The target is a DUF4440 domain-containing protein from Sphingopyxis.

Target sequence: MQVIEAIAACDEALRTAMLAGDAEALEQLLADDMIFVDQQGVRRSRDDDIAAHRSGLLDLSSLDFRGDRLVRPYGDLASVVVTTDVAGSYGGTAFFGTFSYLRLWKQQGDRWQIILAQCTACPSSEL

Starting nanobody, numbered sequentially like the target: EVQLVESGGGLVQAGGSLRLSCAASGFTVGLYTTTWYRQAPGKEREWVAAISNTGETRYADSVKGRFTISRDNSKNTVYLQMNSLKPEDTAVYYCNVVMVLGLLPSESYWGQGTQVTVSS

Predicted complex (target, then binder):
């Protein structure tokens, strides 16, 4: 299997796990020491991400890509960039928005895990 | 410190108009979804209108055509323009922000609310 196809499959497994609120699947996809940088520049941990899904407060209803994932392999690393329309609720409060995600996957033996991710604002004002 | 402060409520006759403000501090409001909710006495909190980080707006069917949500990023403030007000619009109005964080959102913030009373 080509690395690009393998990473696309891993990144799709992430999308599916997020939509299902599947904390066990997320634990397999997120490295123990993963760093997530939110759109305010705040650093968040893997445990913060897992806790949100386990809380029952987060209910994602859609994660729809605008276009294809941009996947770039770099040896045992690969980057994914994708613009995503997100909708759902948190604590019963609806939300929706469009975000550009960067995710860095690292090969950990025979599996890939996210070690670094960032979300930024989508420049939709240009469309 | 993250804060949301609603203002602009009051007493108004049916058919009148009010503009509510939700002033945000401690964060950039335009990065997130801001939602107006309302709660009448003895009733459950009702979703009213929302504006996303890209400026996309959504409305409850009961307020479409009468209410307009907007945002002024230079003032870090979200507005709810309420026109053609009806007695059934009487409620405490709350603004809420969900901080959606890439992979997972982790926080939601509420204001204290502002009373809107529509008399017949």
């Amino acid at each position: 299997m080509q690395v690009i196809e393998a990473i696309a499959a891993c990144d799709e497994a992430l999308r599916t796990a997020m939509l299902a609120g599947d904390a066990e699947a997320l634990e397999q996809l997120l490295a123990d020491d993963m760093i997530f940088v939110d759109q305010q520049g705040v650093r968040r941990s893997r445990d913060d991400d897992i806790a949100a899904h386990r809380s029952g407060l987060l209910d994602l209803s859609s994660l729809d890509f605008r276009g294809d994932r941009l996947v770039r392999p770099y040896g045992d690393l690969a980057s994914v960039v994708v613009t995503t329309d997100v909708a759902g609720s948190y604590g019963g409060t609806a939300f929706f928005g469009t975000f550009s995600y960067l995710r860095l996957w690292k090969q950990q033996g025979d599996r890939w895990q996210i070690i670094l991710a960032q979300c930024t604002a989508c420049p939709s004002s240009e469309l | 410190e993250v804060q949301l402060v609603e203002s602009g409520g009051g007493l108004v006759q049916a058919g009148g108009s009010l503009r509510l403000s939700c002033a945000a501090s401690g964060f950039t409001v335009g990065l997130y979804t801001t939602t107006w909710y309302r709660q009448a006495p003895g009733k459950e909190r009702e979703w009213v209108a929302a504006i996303s980080n890209t400026g996309e707006t959504r409305y409850a069917d009961s307020v479409k055509g009468r209410f307009t949500i907007s945002r002024d990023n230079s003032k870090n403030t979200v507005y709810l323009q309420m026109n053609s007000l009806k007695p059934e619009d009487t409620a405490v109005y709350y603004c809420n922000v969900v901080m959606v964080l890439g992979l997972l959102p982790s926080e939601s913030y509420w204001g204290q609310g502002t009373q809107v009373t529509v008399s017949s």

All structures and effects on binding here come from computation, not experiment.

## Mutant 1

Is predicted binding gained or reduced with Y32I/I51T/R58L/L104Y? Neither; it's about the same, so the starting design stays. In the binder's CDR1, I32 lacks the tyrosine's hydrogen bond to target Q40. In CDR2, position 51 still only grazes target F96, and position 58 still rests against it. In CDR3, Y104 keeps target D49 but trades A52, H53 and L58 for L60. New binder contacts with target A121 and C122 may offset the losses.

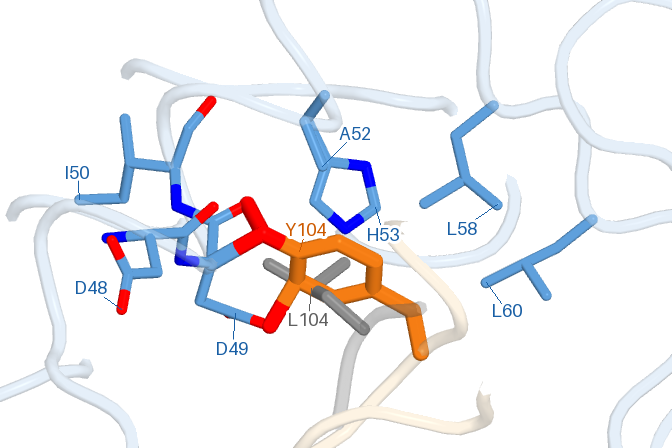
L104Y near target D49, A52, H53, L58 and L60, with the old side chain gray, the new one orange and target residues blue. In every panel, a dashed line is a polar contact in that particular model; the text counts only contacts that most of the models share.

## Mutant 2

Suppose T33S/G102Y/L103F/P105L is introduced: what happens to predicted binding? It increases greatly, and this becomes the best design so far. Binder F103 reaches a largely hydrophobic patch including target L14, M18, L30, M34 and I114. Y102 adds a side chain against target F36 and D49. L105 leaves the proline's partners for target R44 and A52, and its backbone hydrogen-bonds to D49. In CDR1, S33 keeps the hydrogen bond to target F96's backbone. Burying more nonpolar surface plausibly helps, but no single mutation can take the credit.

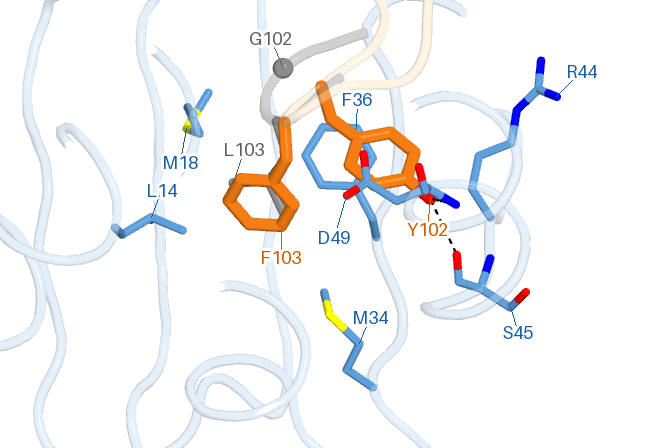
L103F and G102Y near target L14, M18, M34, F36 and D49.

## Mutant 3

Is it true that V100L would leave binding unaffected? No, binding is predicted to rise, and the mutation is kept. This CDR3 residue retains its backbone hydrogen bond to target Q39 but loses its packing on F95, while binder Y32 gains hydrogen bonds to target Q39 and Q40. The benefit may be indirect, since leucine itself shows no new contact here.

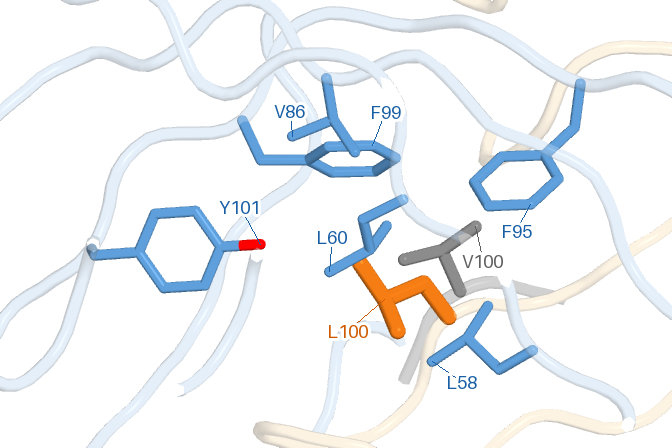
V100L near target L58, V86, F95 and F99.

## Mutant 4

Does R58K/F103L/S106P/S108I gain or reduce predicted binding? It reduces it greatly, and the mutant is discarded. Binder K58 still lies on target F96. In CDR3, P106 and I108 stay against target Y90, with I108 adding T93. L103, however, loses target L14, L30, M34, R103 and I114, along with its backbone hydrogen bond to D49. That retreat is a plausible cause, though it is not isolated.

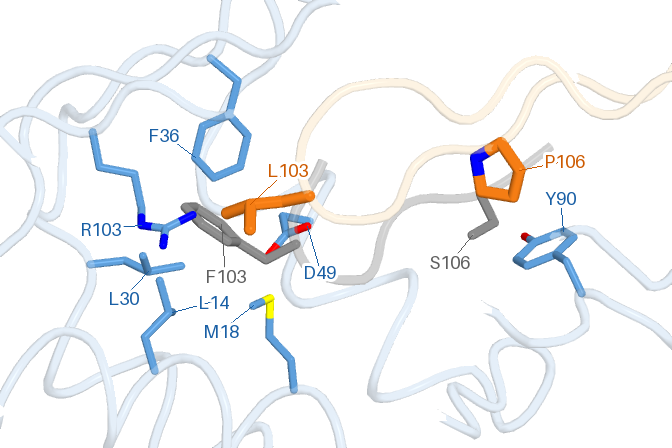
F103L and S106P near target L14, M18, L30, D49 and Y90.

## Mutant 5

What happens to predicted binding if F27T is introduced? It decreases, so F27 stays. Either side chain at this CDR1 position only brushes target Q40, so direct contacts don't explain the drop. Hydrogen bonds vanish elsewhere, from binder Y32 to target Q39 and from binder F103 to target D49. The phenylalanine may support the loop's shape.

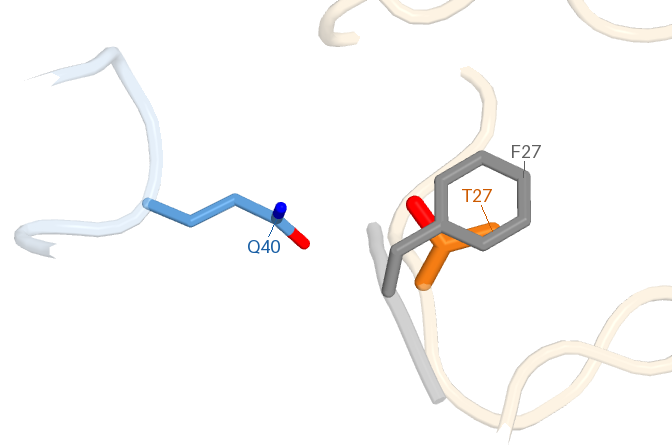
F27T near target Q40.

## Mutant 6

Would V98I leave binding unaffected? No, predicted binding drops sharply, and V98 stays. Both residues at this CDR3 position sit against target Y90 and F95. Binder Y102 gains a hydrogen bond to target R103, but binder Y32 and F103 lose theirs to target Q39 and D49. The site may be too snug for an extra methyl group.

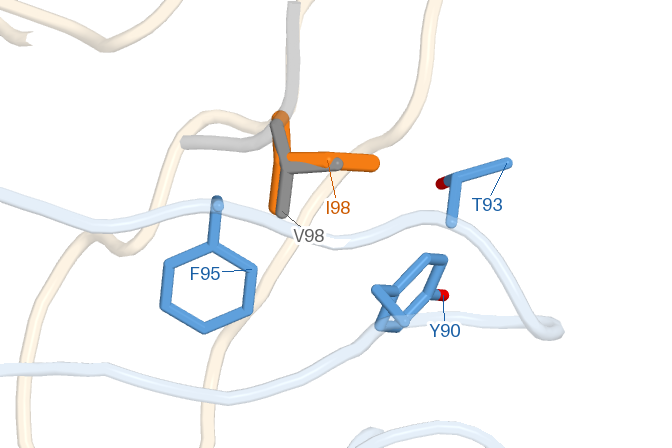
V98I near target Y90, T93 and F95.

## Mutant 7

Is predicted binding gained or reduced with Y32K/S33V/V98Y/S106M? Greatly reduced, and none of these is kept. The original residues hydrogen-bond to target Q39, Q40 and F96 and pack against Y90 and F95. The mutant cannot be placed reliably on the target, so its contacts are unknown. Crowding from the larger side chains is only a guess.

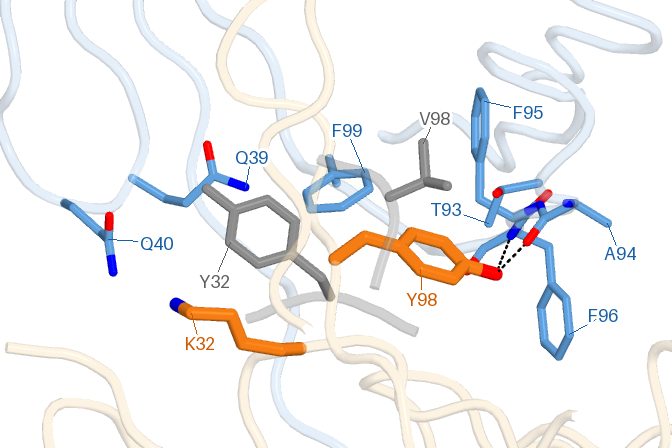
V98Y and Y32K near target Q39, Q40, T93 and F95.

## Mutant 8

Suppose S106A is introduced: what happens to predicted binding? It increases, making this the best design so far. Binder A106 lies against target Y90 as serine did, and binder F103 gains contact with target F36. A small nonpolar side chain may suit the aromatic ring better than a hydroxyl that is costly to bury.

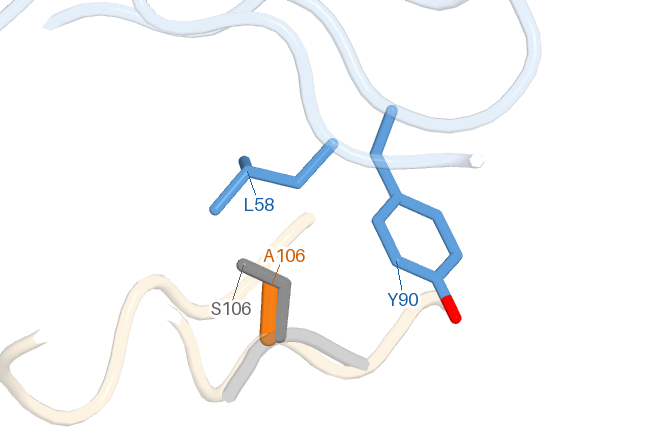
S106A near target L58 and Y90.

## Mutant 9

Is it true that R58K would leave binding unaffected? Yes, predicted binding is essentially unaffected, and R58 is retained. Both long, positively charged side chains rest on target F96, suggesting that this CDR2 contact does not need arginine specifically.

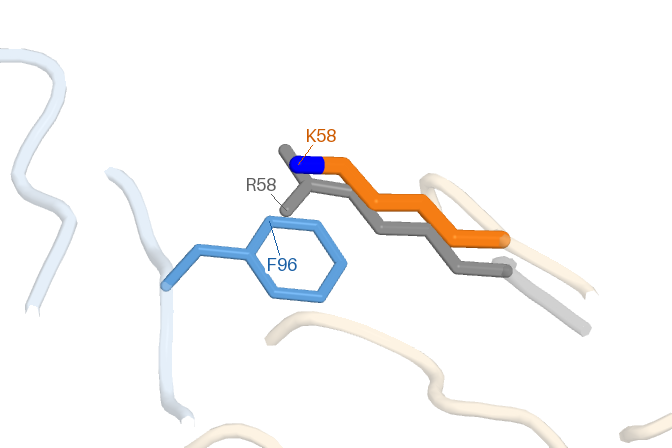
R58K near target F96.

## Mutant 10

Is predicted binding gained or reduced with Y102M? Gained, and the mutation is carried forward. Binder Y102 packs only on target F36, whereas M102 also reaches R44, S45 and D49. Neighboring F103 shifts, losing target M34 and I114 and gaining R103. A flexible methionine may follow this surface more closely than a rigid ring.

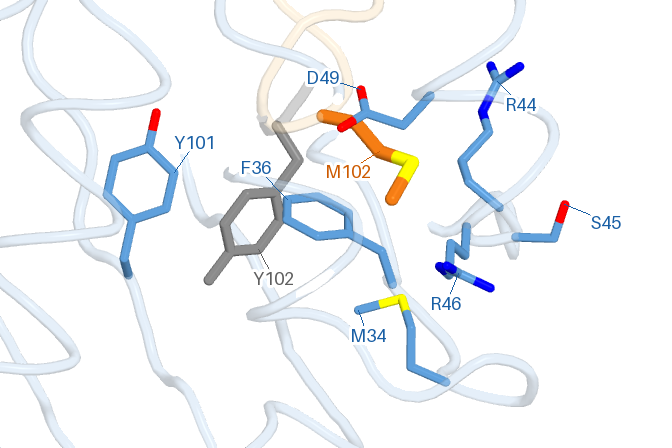
Y102M near target F36, R44, S45 and D49.

## Mutant 11

What happens to predicted binding with Y32S/N53I/L100N/L105I? It decreases greatly, so the best design so far stands. The mutations remove binder Y32's ring beside target Q39 and Q40, and the CDR2 amide suited to hydrogen-bonding the backbone of target T98 and C122. They also put a polar group where L100 meets target L58 and F95, and reshape the side chain against R44 and A52. No trustworthy complex emerges, so the cause stays unresolved.

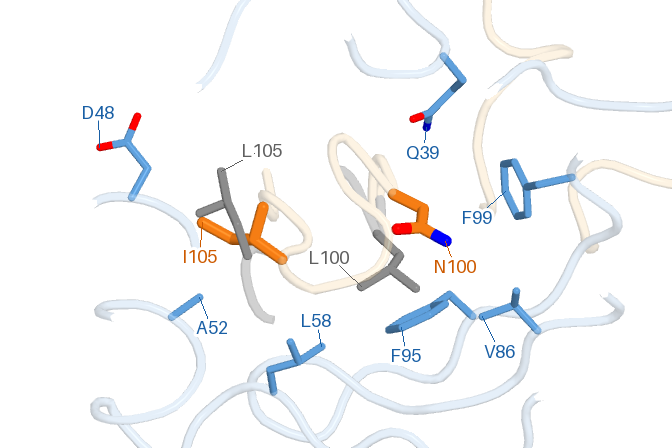
L100N and L105I near target Q39, A52, L58 and F95.

## Mutant 12

Would F103V leave binding unaffected? No, predicted binding drops, and F103 stays. Valine keeps target M18, L26 and the backbone hydrogen bond to D49, but no longer reaches L14, L30, F36 or R103. As with leucine in mutant 4, a smaller side chain seems to underfill this hydrophobic patch.

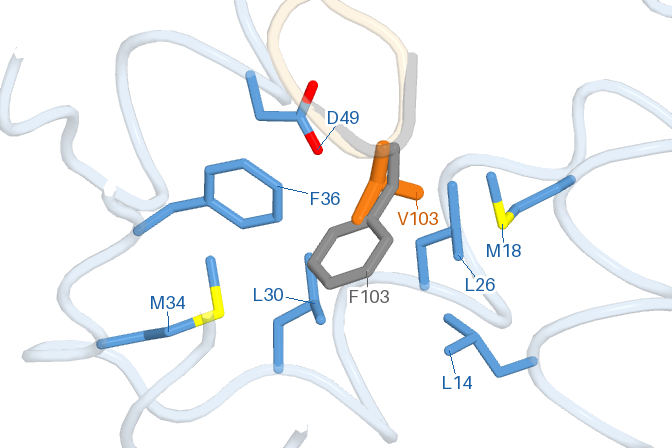
F103V near target L14, M18, L26, L30 and F36.

## Mutant 13

Is predicted binding gained or reduced with S33T? Reduced, so serine stays. The restored threonine keeps the hydrogen bond to target F96's backbone and adds packing on F95, but binder T54 in CDR2 loses its backbone hydrogen bond to target S125. The extra methyl may nudge the binder out of position despite making more contact.

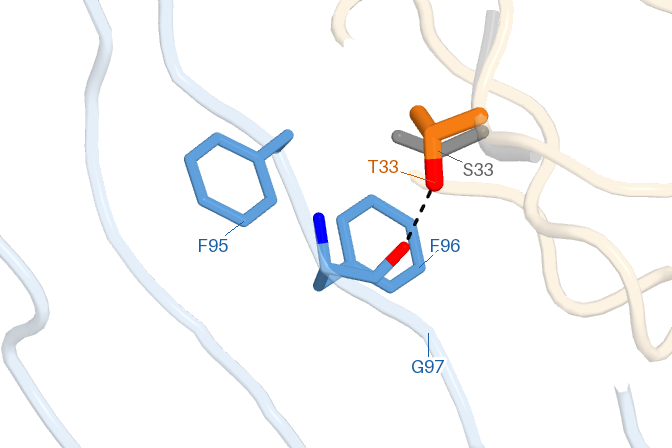
S33T near target F95, F96 and G97.

## Mutant 14

Suppose S33M is introduced: what happens to predicted binding? It decreases greatly, and the mutation is dropped. Methionine touches target F95 and F96 but has no hydroxyl to bond with F96's backbone. Binder framework residue Y37 loses its hydrogen bond to target A94, and binder L100 loses target L58 and F95. Together with the threonine result, this suggests that the site needs a very small polar residue.

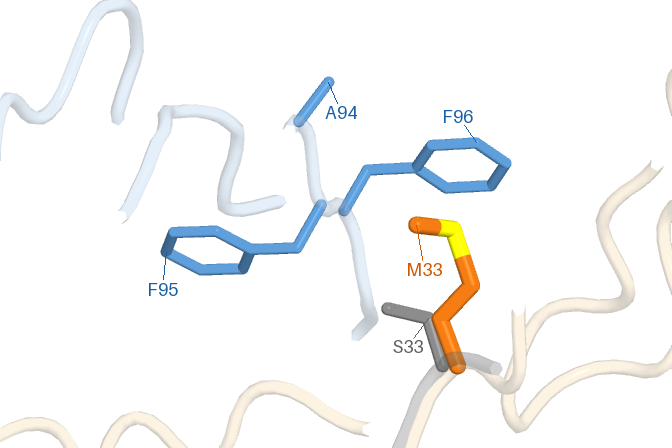
S33M near target A94, F95 and F96.

## Mutant 15

Is it true that Y32K would leave binding unaffected? No, predicted binding drops sharply, and Y32 stays. Lysine still touches target Q39 and Q40 but hydrogen-bonds to neither, and binder L31 loses Q39. Lost bonds may not be the whole story, because isoleucine is tolerated in mutant 1, among other changes and on the starting design. Lysine's charge may add a penalty.

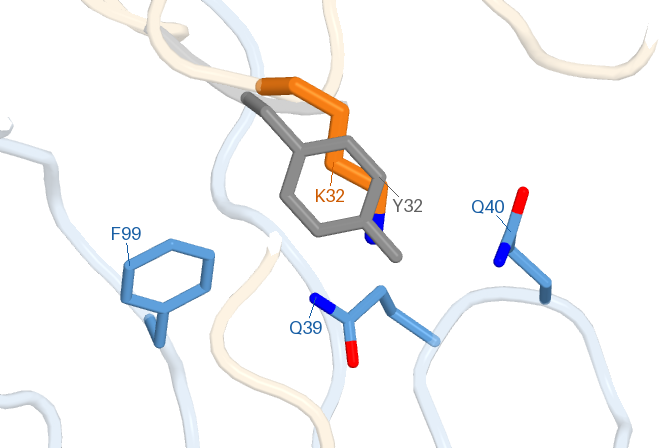
Y32K near target Q39, Q40 and F99.

## Mutant 16

Is predicted binding gained or reduced with L31N/Y32P/R58E/L104F? Greatly reduced, and the mutant is set aside. Binder N31 and P32 make no lasting contact, giving up their hold on target Q39, Q40 and A121. E58 still lies on target F96, and F104 keeps the leucine's partners, target G21, A23, L26, H53 and D49. The CDR1 losses look the likeliest cause, though they are not tested alone.

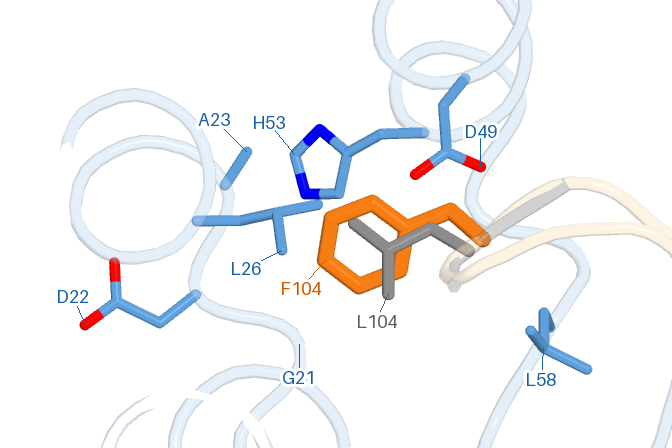
L104F near target G21, A23, L26, D49 and H53.

## What this target wants

The best design overall is mutant 10, which carries T33S/V100L/G102M/L103F/P105L/S106A. Its interface is modelled with confidence, and its predicted binding is far better than the starting design's.

Final sequence: EVQLVESGGGLVQAGGSLRLSCAASGFTVGLYSTTWYRQAPGKEREWVAAISNTGETRYADSVKGRFTISRDNSKNTVYLQMNSLKPEDTAVYYCNVVMLLMFLLAESYWGQGTQVTVSS

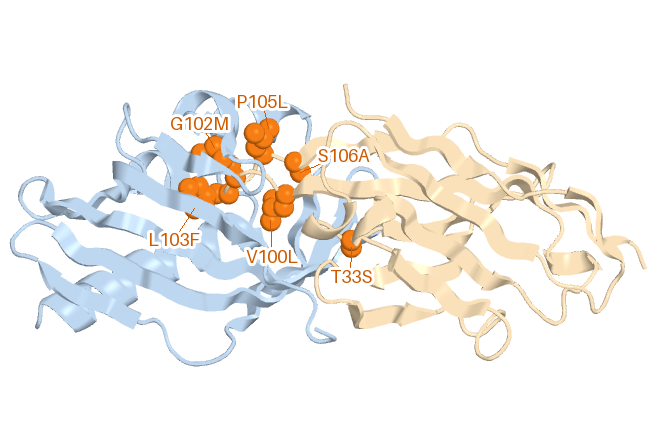
The final complex, with the target pale blue, the binder pale orange and side chains that differ from the start as orange spheres.

The predictions favor a hydrophobic CDR3. Binder position 103 wants a large aromatic against target L14, M18, L26, L30 and F36, with flexible methionine at 102 and leucine at 100. The backbone of binder residues 103 to 105 hydrogen-bonds to target D49. Beside target Y90, small nonpolar residues do best: valine at 98 and alanine at 106.

In CDR1, they favor tyrosine at 32 for target Q39 and Q40, serine at 33 for target F96's backbone, and phenylalanine at 27 despite its minimal contact. In CDR2, position 58 accepts arginine or lysine against target F96. The changes to avoid are shrinking 103, enlarging 33 or 98, and placing lysine at 32.